# Fitting an antibody to translation initiation factor IF-1

The binder covers a patch of strands and connecting loops on bacterial translation initiation factor IF-1, where aliphatic side chains lie among charged and polar ones. It is an antibody Fv, with one heavy and one light chain.

Target sequence: MSKEDVIEVQGKVIEVLPYQSYRVELEKSGAQIIAYPSGKMRIKSIKIIEGDSVKVEISPYDLTKGRIVWRDKN

Starting binder: VH: EVQLVESGPALVKPTQTLTLTCSFSGFSLNDGMVVVSWIRQPPGKALEWLALILIVDDKDYITYSSSLKTRLTISKDTSKSQVVLTMTNMDPVDTATYYCARVFPDLETGTDYFDLWGRGTLVTVSS VL: QPVLTQPPSASGTPGQRVTISCSGSSSNIGSYDVSWYQQVPGTAPKLLIYGDSNRPSGVPDRFSGSKSATSASLAISGLQSEDEADYYCAAMDRSRGEFGVFGGGTKLTVL

A model of the two together, with the target as the first chain:
């Protein structure tokens, strides 16, 4: 209930960070957030690189972090 | 310089609806992630958190105090750089100083906190 | 009754060290970082400590914060008369779904 009730925003990966984390710049505002792949994306071994467009979930319980739930194909 | 200023009536009658406005200067509601909270303090008593609005990429997330949520509404007015709180059915126990405060999500420490407070506005509910 | 419990008052003389406790639960302090706010009478609260133990710019290093399990502590060393104020701890609470729960506040008197 709580986890699925989050804000979904679109962003671009601007930096690949250690420990499977990514700095993402949000599309409209330019806000930056540290994001981590969802468990589903990790199980499917989806590779995320700098420049990728991603969908990020932001939780009101940790405003500094997001969860990457989708990577757009180009 | 970033500032928050609360405004609203100093006196309301019981059962009336209170409307408070938090005005921003030196900061836009469209700049990055904006998080604003309302907090009140009855005279001589503790701080009480009321509501929060998170604004990012033209989307809002809103949360309220669990005990007061049926009486509270928080909204934004982007064109005026304002956040508005409405509280219905006012009662003398709701007499308090009402603050708006900004939440800063600190990426370097992975923490968030109220880094900037308005000066507060006293609202008295007549008996 | 506040979710976070603080002593209602504390006192000390100039130069002394004073500590103010903040007791919570696994749903708040046990899961989320603690911040502390100083409120001089007649003024708005001011951020004093964030992320359990960090000081923002402009806060003297005689203020320090710590956390253990579900409790937090604010320490003030070298107590000064201008430290006379109310002090509040705050944290998120996941069980209530609330972004901020505050302690009941501690009135510090400098004797």
């Amino acid at each position: 209930m709580s986890k699925e009730d989050v804000i979904e925003v679109q962003g671009k990966v601007i930096e690949v960070l250690p420990y499977q984390s990514y700095r993402v710049e949000l599309e409209k505002s330019g806000a930056q957030i540290i994001a981590y792949p969802s468990g589903k994306m990790r199980i499917k071994s989806i590779k995320i690189i700098e420049g990728d467009s991603v969908k990020v979930e932001i939780s009101p319980y940790d405003l500094t972090k997001g969860r990457i739930v989708w990577r757009d194909k180009n | 310089e970033v500032q928050l200023v609360e405004s609203g009536p100093a006196l309301v009658k019981p059962t009336q609806t209170l409307t408070l406005t938090c005005s921003f200067s030196g900061f836009s509601l469209n700049d990055g992630m904006v998080v604003v909270s309302w907090i009140r303090q009855p005279p001589g008593k503790a701080l009480e958190w009321l509501a929060l609005i998170l604004i990012v990429d033209d989307k809002d997330y809103i949360t309220y105090s669990s005990s007061l949520k049926t009486r509270l509404t928080i909204s934004k007015d982007t064109s005026k750089s304002q956040v508005v709180l409405t509280m219905t059915n006012m009662d003398p126990v709701d007499t308090a100083t009402y603050y708006c405060a900004r939440v800063f999500p600190d990426l370097e420490t992975g923490t968030d906190y109220f880094d900037l407070w308005g000066r507060g506005t006293l609202v008295t509910v007549s008996s | 009754q506040p979710v976070l419990t603080q002593p209602p008052s504390a006192s000390g003389t100039p130069g002394q060290r004073v500590t103010i406790s903040c007791s919570g639960s696994s749903s708040n302090i046990g899961s989320y970082d603690v911040s502390w706010y100083q409120q001089v009478p007649g003024t708005a609260p001011k951020l004093l400590i964030y992320g359990d133990s960090n000081r923002p710019s402009g806060v003297p290093d005689r203020f320090s914060g710590s956390k253990s399990a579900t409790s937090a502590s604010l320490a003030i060393s070298g107590l000064q008369s201008e430290d006379e104020a109310d002090y509040y701890c705050a944290a998120m609470d996941r069980s209530r779904g609330e972004f901020g729960v505050f302690g009941g506040g501690t009135k510090l008197t400098v004797l």

Numbering is sequential along each chain. Binder residues are marked heavy or light; all others belong to the target. Each trial is compared with the parent, the best design so far. All structures and outcomes here are computed predictions that no experiment has verified.

## Trial 1

Does heavy M33W help or hurt predicted binding?

Result: Neither, so the parent stays. In CDR-H1, methionine only grazes target A31, I33, I58 and L63, whereas tryptophan rests against them. Heavy L54 and heavy V56 also gain contacts, while light F99 shifts from target L63 to Y61. The patch appears to have room for a large ring without rewarding it.

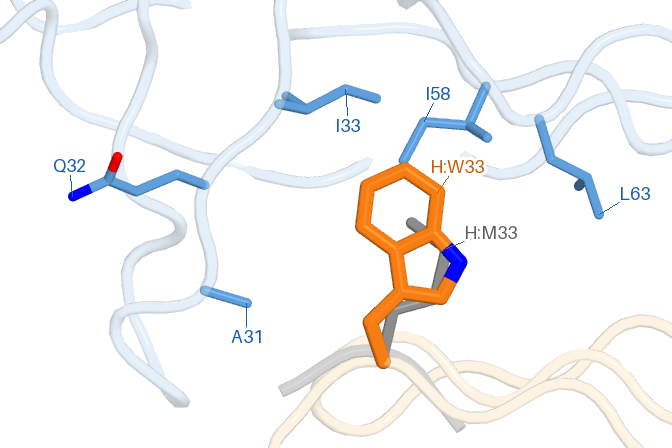
Heavy M33W near target A31, I33, I58 and L63, with the old side chain gray, the new one orange and target residues blue. The close-ups each come from a single predicted structure, whose polar contacts are dashed; the text follows the consensus of the predictions, so the two can differ.

## Trial 2

Hypothetically, would heavy D57I make modelled binding worse or better?

Result: Far worse, and the mutation is dropped. This CDR-H2 aspartate hydrogen-bonds to the backbone of target E27, K28 and S29, and to the S29 side chain. Isoleucine's side chain cannot make such bonds and may suit this polar loop poorly. The variant cannot be placed reliably, however, so its contacts are unknown.

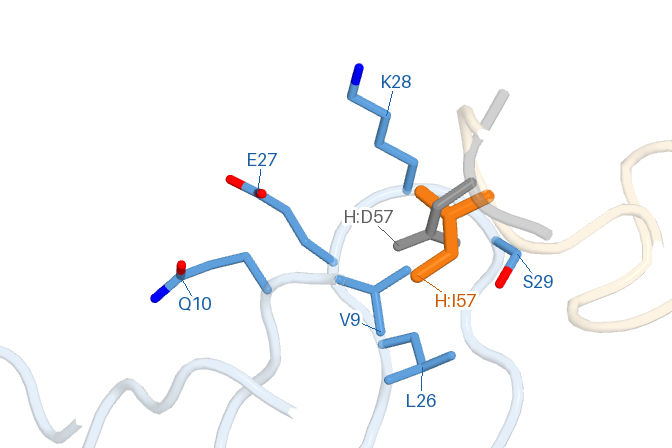
Heavy D57I, laid onto the parent's pose, beside target E27, K28 and S29.

## Trial 3

Is heavy K59E expected to increase affinity?

Result: No; a decrease is expected, and the parent stays. In CDR-H2, lysine lies against target I7 and hydrogen-bonds to the E8 backbone. Glutamate keeps the packing but loses the bond, and its charge may be unwelcome near E8. Heavy V56 also loses contact with I7, and light F99 with L63.

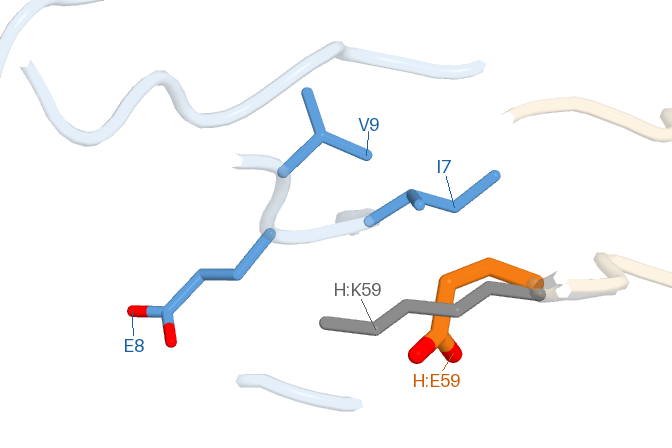
Heavy K59E beside target I7, E8 and V9.

## Trial 4

After heavy D112N, does predicted binding go down?

Result: No, it goes up instead, and this variant becomes the parent. The CDR-H3 aspartate touches target L63 but sits close to the similarly charged D62. Asparagine, neutral and nearly the same size, hydrogen-bonds to D62 and the L63 backbone. The gain probably comes from replacing repulsion with hydrogen bonding.

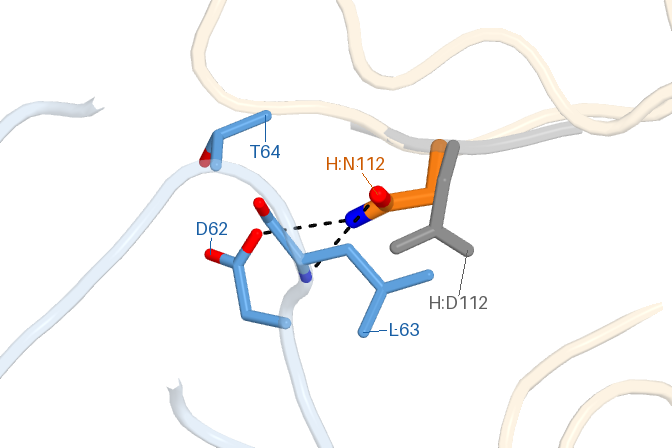
Heavy D112N beside target D62, L63 and T64.

## Trial 5

Consider heavy L107S. Does it raise, lower or preserve computed binding?

Result: It lowers it sharply, so leucine stays. From CDR-H3, leucine covers target Q32, I33, I34 and T64, while the small, polar serine merely brushes T64. Heavy D57 also loses its bond to the E27 backbone. Lost nonpolar packing is the likely main cost.

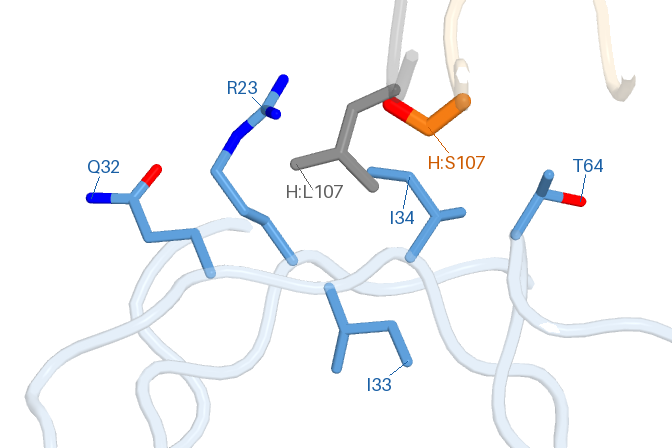
Heavy L107S near target Q32, I33, I34 and T64.

## Trial 6

Does predicted binding get worse or better with heavy D57H?

Result: Most likely neither, and the parent is kept. Histidine still leans on target K28 but gives up aspartate's hydrogen bonds. The salt bridge from heavy D58 to K28 also goes, as does the contact of heavy L54 with I7. New contacts may compensate: heavy G32 forms a backbone hydrogen bond with S29, and heavy V56 meets V9.

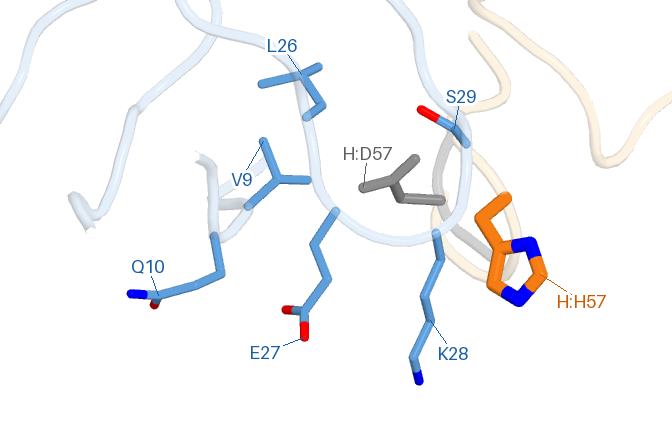
Heavy D57H beside target E27, K28 and S29.

## Trial 7

Does heavy Y61F help or hurt modelled binding?

Result: It hurts, and is discarded. Either ring at this CDR-H2 position lies against target D5, I7 and P60, so local contacts do not explain the decline. Elsewhere, heavy N112 trades its hydrogen bond to the L63 backbone for packing, which may contribute.

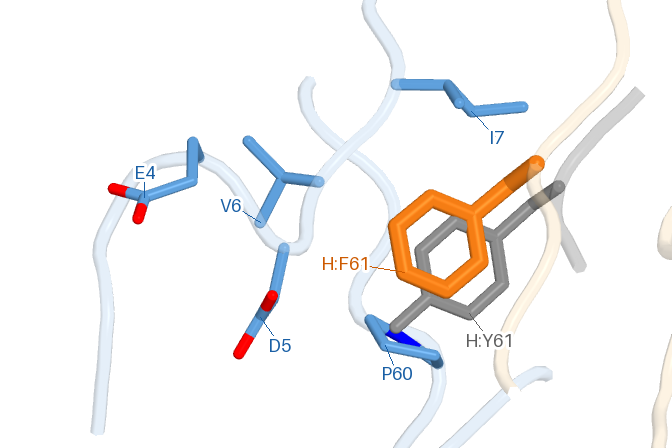
Heavy Y61F near target D5, I7 and P60.

## Trial 8

Hypothetically, would heavy D60T + light M92R make computed binding worse or better?

Result: Worse, and neither is kept. Heavy position 60, in CDR-H2, scarcely reaches target I7 with either side chain. In CDR-L3, arginine retains methionine's packing against target Y61 and adds a hydrogen bond to its backbone. Heavy N112 loses its bond to the L63 backbone, a possible cost that cannot be assigned to either mutation alone.

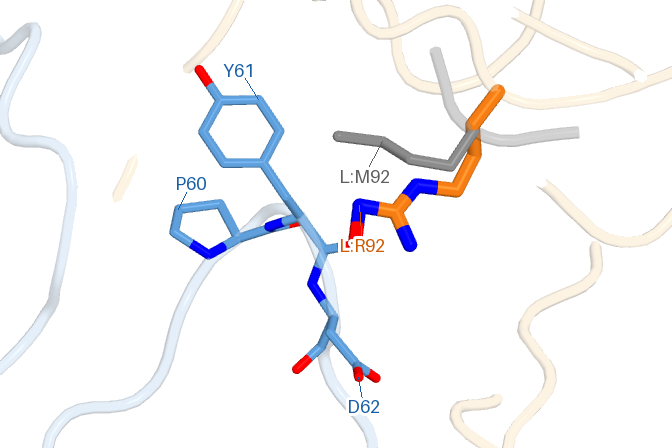
Light M92R beside target P60, Y61 and D62.

## Trial 9

Is heavy K59L + light Y32F expected to increase affinity?

Result: No; a decrease is expected, so the parent stands. Leucine keeps contact with target I7 but loses lysine's bond to the E8 backbone. In CDR-L1, either ring touches target Y61, and heavy G32 gains a backbone bond with S29. As in trial 3, the missing E8 bond is a plausible cause, although the light mutation may contribute.

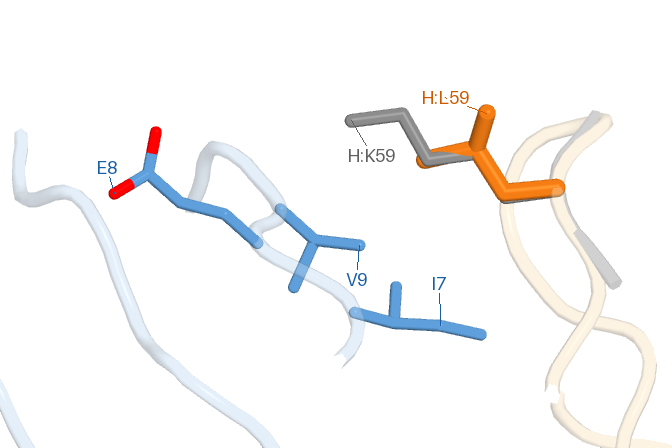
Heavy K59L beside target I7, E8 and V9.

## Trial 10

After heavy G32L + heavy Y61G, does predicted binding go down?

Result: Yes, it goes down, and both are dropped. Leucine in CDR-H1 makes firmer contact with target A31, but glycine largely vacates tyrosine's place against D5, I7 and P60. Heavy L54 and heavy T63 gain packing, while heavy L107 leaves Q32 and heavy N112 loses its hydrogen bonds. The losses seem to outweigh the gains, though the mutations' effects cannot be separated.

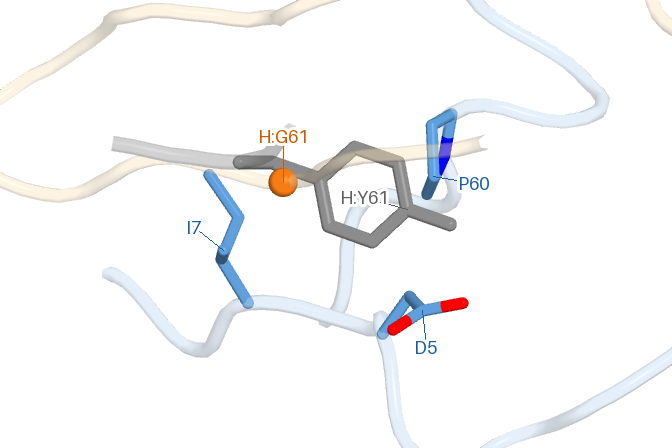
Heavy Y61G near target D5, I7 and P60.

## Trial 11

Consider heavy L107I. Does it raise, lower or preserve modelled binding?

Result: It raises it, giving a new parent. Isoleucine keeps leucine's packing against target Q32 and T64, though here not against I33 and I34. Next door, heavy E108 gains a salt bridge with R23. Branching closer to the backbone may settle CDR-H3 in a position that allows this pairing.

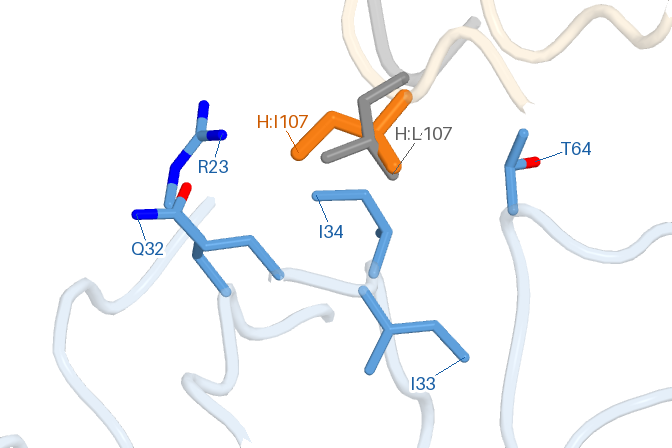
Heavy L107I near target R23, Q32, I33, I34 and T64.

## Trial 12

Does computed binding get worse or better with heavy T111S?

Result: Most likely neither, so threonine stays. Both side chains at this CDR-H3 position only skim target T64, suggesting that threonine's extra methyl group does little at the interface.

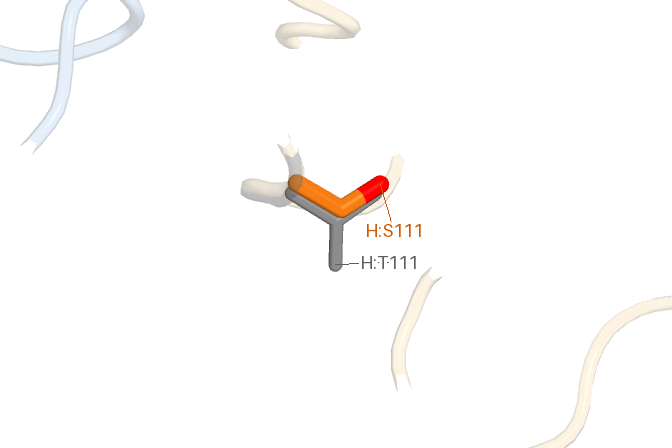
Heavy T111S, with no target residue close enough to be drawn.

## Trial 13

Does heavy Y61L + light M92P help or hurt predicted binding?

Result: It helps, and both mutations enter the parent. Leucine keeps tyrosine's contacts with target I7 and P60, and proline keeps methionine's with target Y61. Heavy N112 gains packing against D62 and light F99 against target Y61, while heavy L54 leaves I7. A smaller side chain in CDR-H2 or a stiffer CDR-L3 might improve the neighbours' fit, but neither mutation is tested alone.

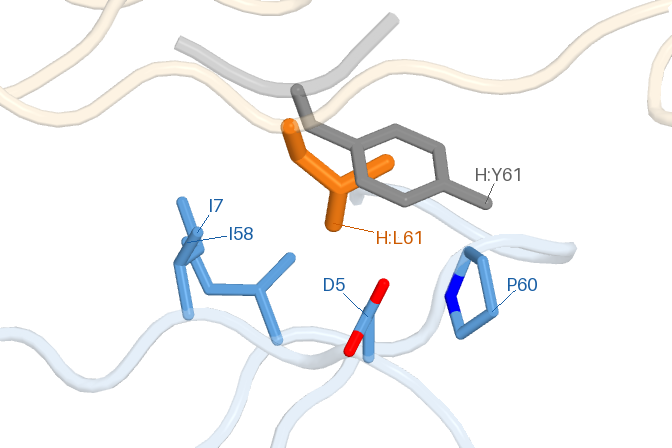
Heavy Y61L near target D5, I7, I58 and P60.

## Trial 14

Hypothetically, would heavy D57W + light F99M make modelled binding worse or better?

Result: Far worse, and the parent stays. Tryptophan lies against target K28 and S29 without aspartate's hydrogen bonds. In CDR-L3, phenylalanine's packing against target Y61 and L63 gives way to faint contact with target P60 and Y61. Among other shifts, heavy G32 gains bonds to S29, but heavy D58 loses its salt bridge and heavy K59 leaves I7. Either mutation, or both, could be responsible.

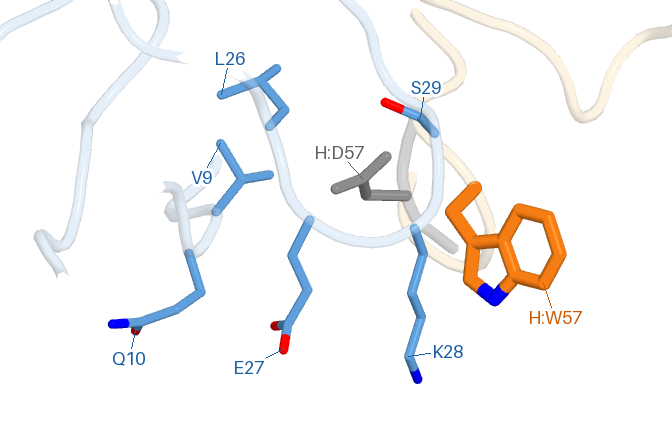
Heavy D57W beside target E27, K28 and S29.

## Trial 15

Is heavy D106N expected to increase affinity?

Result: No; no change is expected, and the parent is kept. Aspartate and asparagine alike only graze target T64 from CDR-H3. Unlike in trial 4, there appears to be no nearby repulsion to relieve.

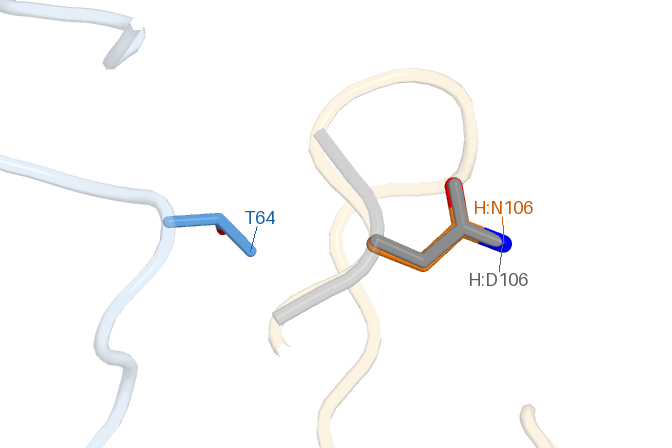
Heavy D106N near target T64.

## What the predictions favor

The best design, from trial 13, carries heavy Y61L + heavy L107I + heavy D112N + light M92P. It is predicted to bind far better than the starting design, and its interface is modelled with confidence.

Final binder: VH: EVQLVESGPALVKPTQTLTLTCSFSGFSLNDGMVVVSWIRQPPGKALEWLALILIVDDKDLITYSSSLKTRLTISKDTSKSQVVLTMTNMDPVDTATYYCARVFPDIETGTNYFDLWGRGTLVTVSS VL: QPVLTQPPSASGTPGQRVTISCSGSSSNIGSYDVSWYQQVPGTAPKLLIYGDSNRPSGVPDRFSGSKSATSASLAISGLQSEDEADYYCAAPDRSRGEFGVFGGGTKLTVL

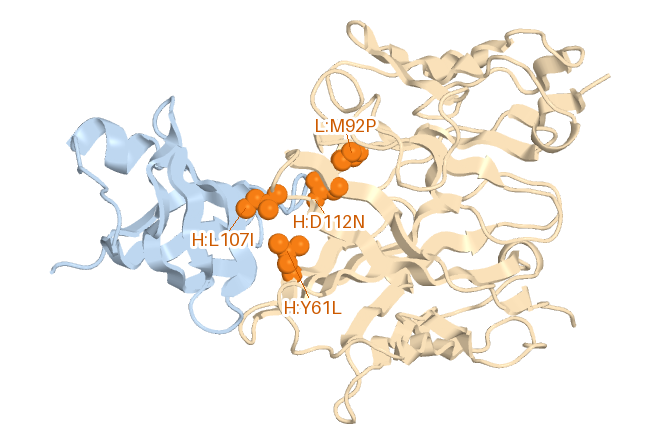
The final complex, with the target pale blue, the binder pale orange and side chains that differ from the start as orange spheres.

Around target D62 and L63, the predictions favor a neutral hydrogen-bonding residue, heavy N112, with nonpolar support from heavy V35, heavy P105 and light F99. Target Y61 is surrounded by light Y32, light P92, light R94 and light F99. Heavy L61 covers target I7 and P60, and is favored together with light P92.

Along the target strand from Q32 to I34, they favor a branched hydrophobic side chain, heavy I107, beside heavy E108 paired with target R23. In CDR-H2, heavy K59 bonds to the E8 backbone, heavy D58 pairs with K28, and heavy D57 bonds to the loop from E27 to S29, where histidine is also tolerated.

The predictions argue against negative charge at heavy 59 or heavy 112, serine at heavy 107, isoleucine at heavy 57 and phenylalanine at heavy 61, as well as heavy D57W + light F99M. Added bulk alone, as at heavy 33, brings no predicted gain.